The binder covered a surface formed mostly by loops, with a helix alongside, on a phosphoribosyltransferase domain-containing protein from Acidobacteriota. This surface mixed aromatic side chains with polar groups and glycine-rich stretches of backbone. All structures and outcomes described here came from computation, and none was measured in an experiment.

Target sequence: MNERLVEIHSSGEIAGRVKTIAAEISEASRQKELTVLGILEDSFVFLSDLLRATDAPLRTAFLRYDHRALGGVQDLSFTTPLDLRGRDIVLVEGVLNTGVTQEYLMKQLESRGASRVRLCVLIDKTDERRTTVEPEWRGFETHEPYVVGYGLGFQERWRELPYLAKLAGGNEPRSHGAAEKKEDTWGDS

Starting minibinder: SLLERAEALLAEGEELSRRFVAAYSAGDAKAKEAVDDEIDSLEEEMESLVAAAAEDDDDDEEDEEEYELVKFLYMEFIDRTSGNGRQ

The binder's first helix lay against target P145, Y146, F154 and the stretch from L167 to G170. Its third helix met target H67, T98, V100, T101 and Y104. Each step edited the binder and was compared with the parent sequence, the best design up to that point.

## Step 1: V21W and Y24A

V21W and Y24A, both in the first helix, were predicted to be harmful. Y24 had rested against target P145, Y146 and L167 to G169, with hydrogen bonds to the backbone there. Alanine only grazed target G170 and N171, and the binder shifted. W21 kept valine's partners, target Y146 and F154, so losing the tyrosine seemed the likelier cause.

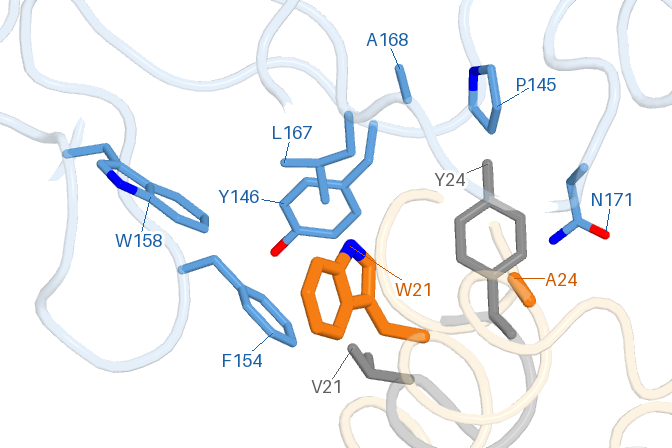
Y24A and V21W near target P145, Y146, F154 and L167, with old side chains gray, new ones orange and target residues blue. Throughout, dashed lines are the polar contacts of just the one model drawn; the text goes by what most predictions agree on, which may be fewer bonds.

## Step 2: Y24R and L69F

With Y24R and L69F, predicted affinity decreased sharply. The variant could not be placed reliably, leaving no new contacts to read. A charged, flexible arginine may have been a poor substitute for the ring beside target P145 and L167. Alternatively, phenylalanine may have crowded the spot where L69, in the third helix, had skimmed target G72.

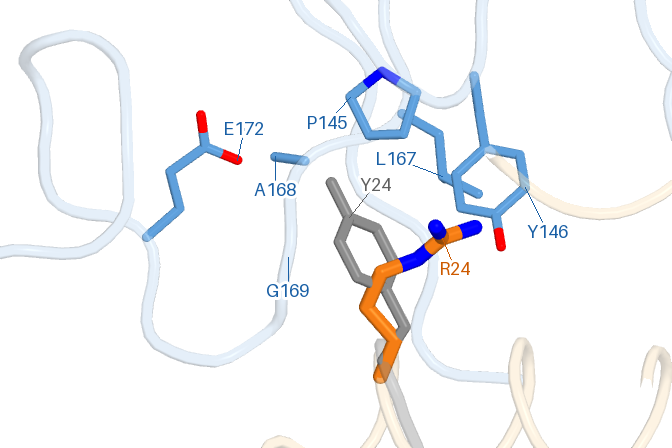
Y24R laid onto the parent's pose, near target P145, Y146 and L167.

## Step 3: Y24M and A26F

The variant carrying Y24M and A26F underperformed in silico. Methionine retained only target P145 among the tyrosine's partners, while F26 reached target M1 and E3. The binder moved, gaining contacts with target T101 and V95 but losing the salt bridge from its E43 to target R130. Greasiness at position 24 apparently could not replace a broad ring, although F26 may also have driven the movement.

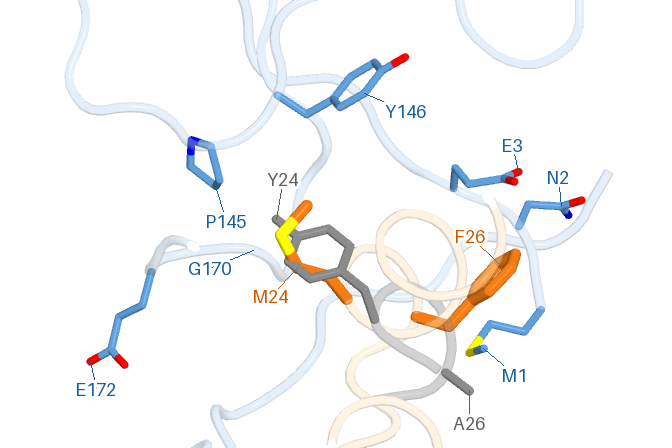
Y24M and A26F near target M1, E3, P145 and Y146.

## Step 4: A22L and L69S

The predicted effect of A22L and L69S was positive. A22, in the first helix, had made no lasting contact, whereas leucine reached target E3 and F154, plausibly covering more of the aromatic ring. S69 only brushed target Q74. The binder's terminal Q87 gained a hydrogen bond to target K125 and a contact with V147, while its Y24 lost some interactions. Both edits were carried forward.

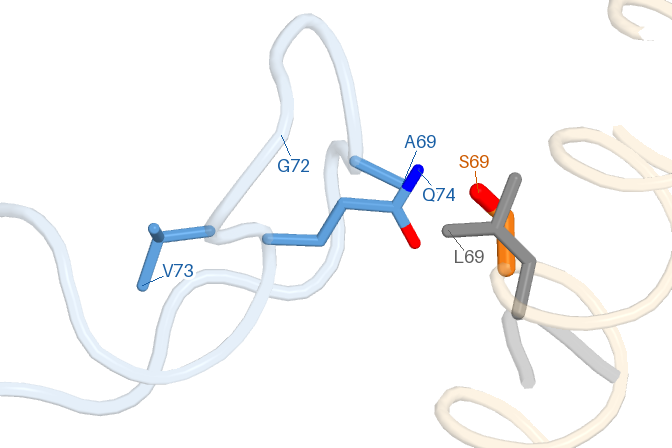
L69S beside target A69, G72, V73 and Q74.

## Step 5: M75L and E76L

Predicted affinity increased with M75L and E76L in the third helix. L75 kept methionine's partners, target V100 and Y104. At position 76, a glutamate against target H67 became a leucine against target Y65. Leucines favor helices and suit such nonpolar faces, which may explain the gain, though their separate shares were unknown. The pair joined the parent sequence.

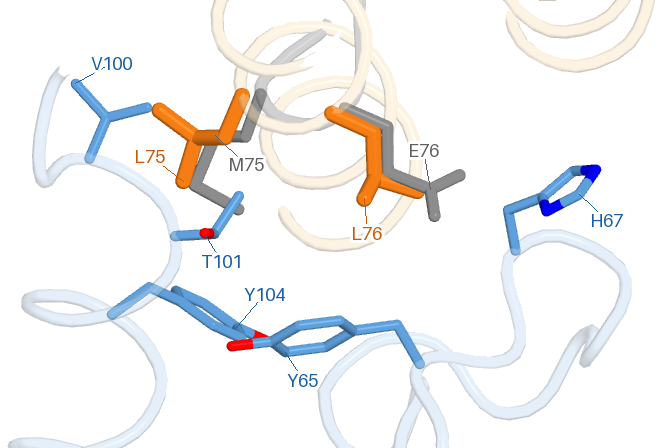
M75L and E76L among target Y65, H67, V100, T101 and Y104.

## Step 6: Y24W, A29E and N84Q

Y24W, A29E and N84Q together were predicted to be helpful. Tryptophan gave up tyrosine's hydrogen bond to target E172 but added L167 to the contacts with P145, A168 and G169, suggesting that the wider ring fitted well. E29, in the second helix, hardly reached target N171.

In the binder's final loop, Q84 traded target K125 and Y146 for P145 and a backbone hydrogen bond to E128. Binder E68 and K71 also engaged target Y104. No edit could be credited alone, and all three were kept.

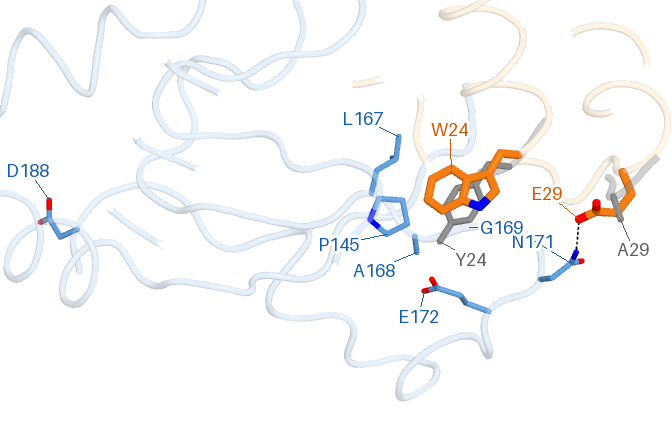
Y24W and A29E near target P145, L167, G169 and N171.

## Step 7: S48E, D57A and K71Y

S48E, D57A and K71Y were predicted to be harmless, with no gain either. Positions 48, in the second helix, and 57, in a loop, stayed clear of the target. In the third helix, tyrosine leaned on target Y104 as lysine had, so a ring seemed to offer no more than the lysine's hydrocarbon stem. The parent sequence was retained.

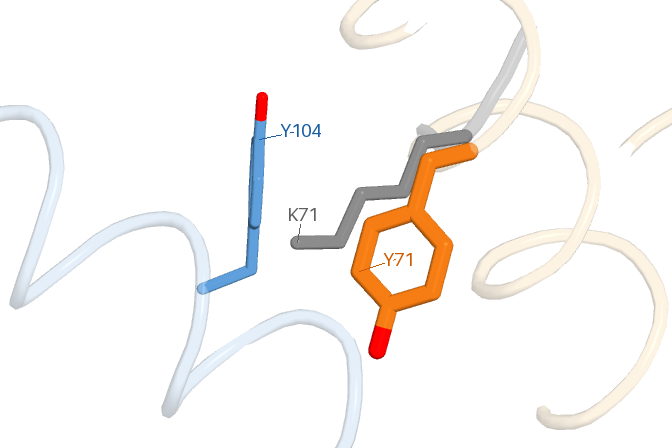
K71Y beside target Y104.

## Step 8: K71I and G85L

After K71I and G85L, the design was predicted to bind worse. The shorter, branched isoleucine scarcely reached target Y104. L85, in the final loop, lost glycine's faint contact with target P145 and Y146, and binder D79 lost its hydrogen bond to the backbone of target T98. Reduced reach at 71 or a less pliable loop could each have been responsible.

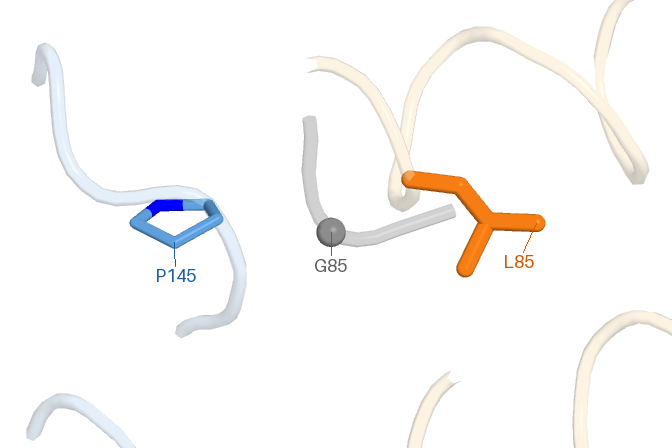
G85L near target P145.

## Step 9: F72E and I78H

F72E and I78H had a strongly negative predicted effect, and no trustworthy binding arrangement emerged. In the parent sequence, F72 had nestled among target Y65, L70 and Y104, with I78 against target V100. Both edits put polar groups where the third helix met nonpolar surface, and burying a glutamate would probably have been especially costly.

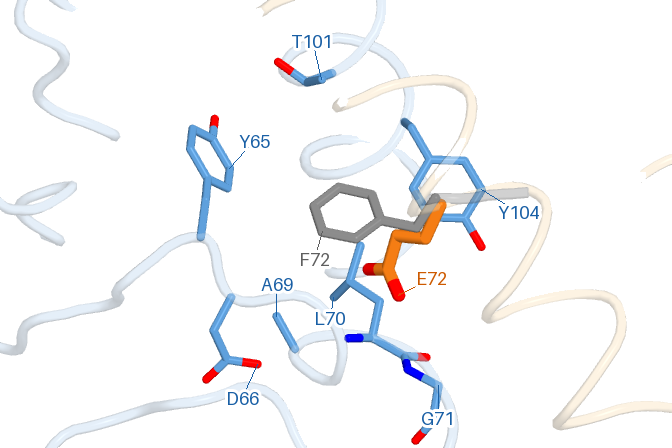
F72E laid onto the parent's pose, among target Y65, L70 and Y104.

## Step 10: S25I and K71Y

Predicted affinity held steady with S25I and K71Y. I25, in the first helix, added a contact with target E3 and preserved the hydrogen bond to target G170, which ran between backbones and did not require serine. Y71 again rested on target Y104. Neither edit was adopted.

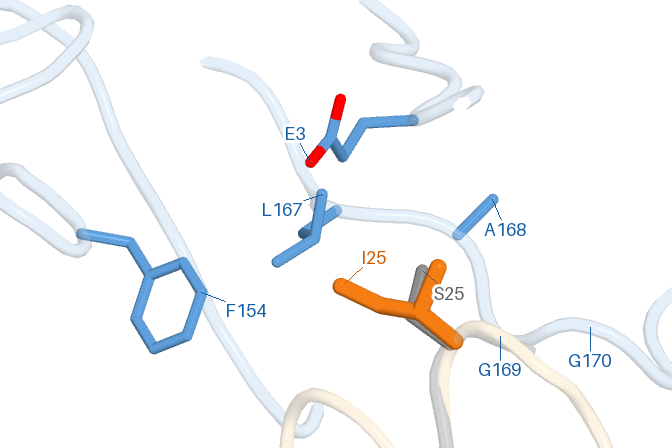
S25I near target E3, L167 and G170.

## Step 11: A54E and K71Y

The combination of A54E and K71Y matched the parent sequence in silico and was set aside. Position 54, in the second helix, remained away from the interface. Y71 kept its contact with target Y104, while binder E68 lost its hydrogen bond to that residue, suggesting that this bond was dispensable.

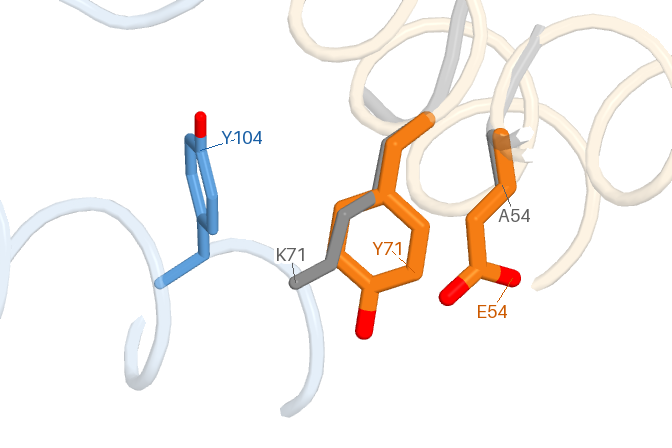
K71Y and A54E, with target Y104.

## Step 12: E29I and D79N

E29I and D79N lowered predicted affinity. Position 29 barely met target N171 in either form. D79, in the third helix, had hydrogen-bonded to target T101 and to both the side chain and backbone of T98. Asparagine lost these bonds and the contact with target V100, keeping the backbone link to N97 and a contact with T101.

A carboxylate accepts hydrogen bonds at both oxygens, whereas an amide replaces one with a donor. That difference probably accounted for the decline.

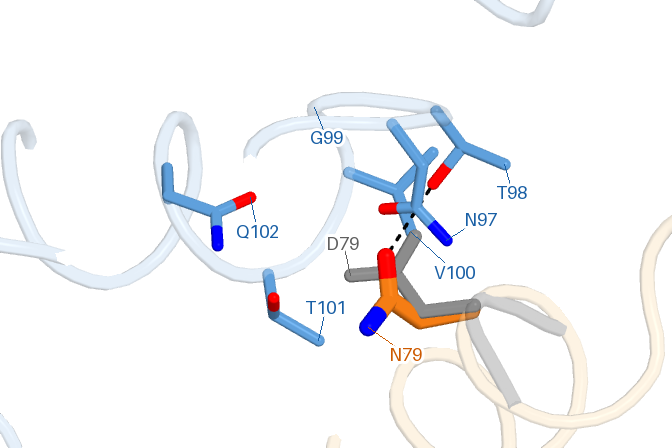
D79N beside target N97, T98, V100 and T101.

## Step 13: E7R and A26S

The predicted effect of E7R and A26S, both in the first helix, was neutral. Arginine lay against target H67 as glutamate had, so charge seemed unimportant there, and S26 only skimmed target G170, like alanine. Binder S25 gained a contact with target L167, while binder D79 lost its bond to the backbone of target T98. The parent sequence stood.

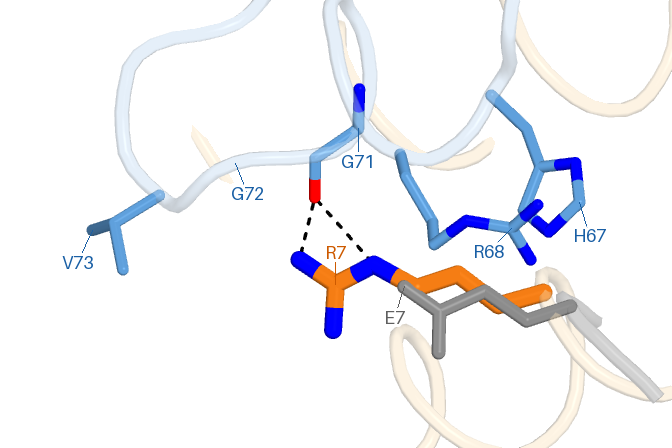
E7R near target H67 and R68.

## Step 14: R18Q and G27I

With R18Q and G27I, the design was predicted to bind much worse. Q18, in the first helix, kept target F154 and added a hydrogen bond to Q155, while I27 pressed against target G170. Yet the binder shifted, its S25 lost the backbone bond to G170, and its E68 and K71 left target Y104. G27 sat in the turn after the first helix, where a bulky, branched residue may have distorted the backbone.

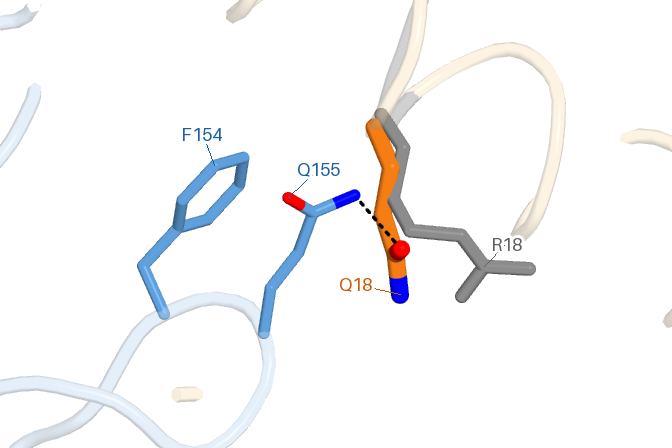
R18Q beside target F154 and Q155.

## Step 15: R18I, S25N and A26L

R18I, S25N and A26L left predicted affinity essentially unchanged and were not kept. I18 touched target F154 and Q155, hinting that arginine was not essential. N25 met target M1 and hydrogen-bonded to the backbone of N2 and A168, while L26 grazed target N2 and G170. Binder K71 lost target Y104. The contacts did not explain why the added bonds brought no gain.

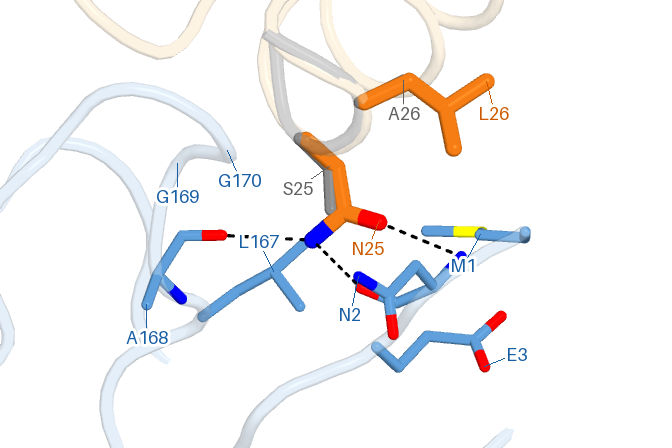
S25N and A26L near target M1, N2, A168 and G170.

## Step 16: W24F, F72Y and L75N

The design with W24F, F72Y and L75N underperformed badly in silico. The smaller F24 gained target Y146 but lost P145, A168 and the backbone bond to G170. Y72 exchanged target Y65 and L70 for V100, and the polar N75 lost target Y104. The binder moved, pulling its R18 and L22 off target F154. Both helices seemed to have lost their fit, so no single edit could be blamed.

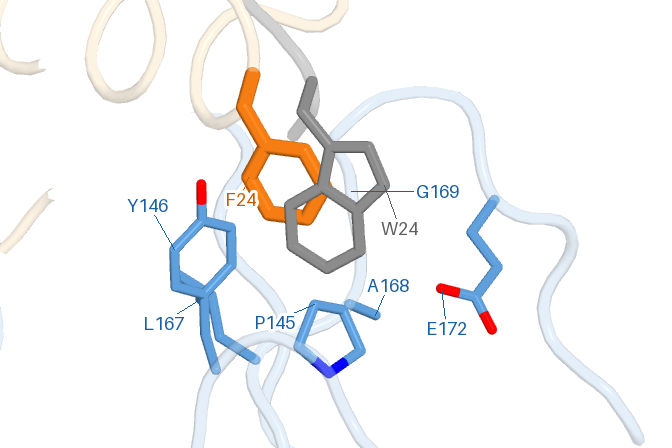
W24F near target P145, Y146, L167 and A168.

## The resulting design

The best design came from step 6 and carried A22L, Y24W, A29E, L69S, M75L, E76L and N84Q. It was predicted to bind far better than the starting sequence, with a confidently modelled interface.

Final sequence: SLLERAEALLAEGEELSRRFVLAWSAGDEKAKEAVDDEIDSLEEEMESLVAAAAEDDDDDEEDEEEYESVKFLYLLFIDRTSGQGRQ

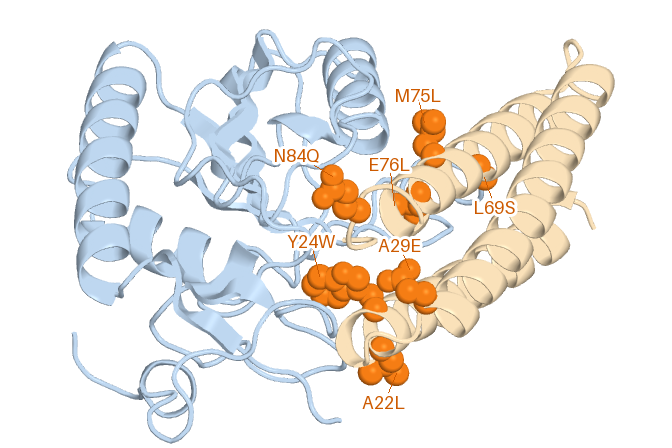
The final complex, with the target pale blue, the binder pale orange and side chains that differ from the start as orange spheres.

## What the predictions favored

Because edits came in groups, these preferences were inferences. On the binder's first helix, the predictions favored a broad aromatic at 24, tryptophan or tyrosine, against target P145 and L167 to G169. Nonpolar V21 and L22 covered target F154, and the backbone at 24 and 25 bonded to target G170.

On the third helix, they favored hydrophobic F72, L75, L76 and I78 against target Y65, L70, V100 and Y104, with aspartate at 79 accepting hydrogen bonds from target T98 and T101. Lysine and tyrosine both served at 71. In the final loop, Q84 and Q87 added polar links to target E128, K125 and V147.

The changes to avoid were those seen in designs predicted to bind worse: a smaller or nonaromatic side chain at 24, polar groups at 72, 75 or 78, an amide at 79, isoleucine at 71, and bulk in place of glycine at 27 or 85.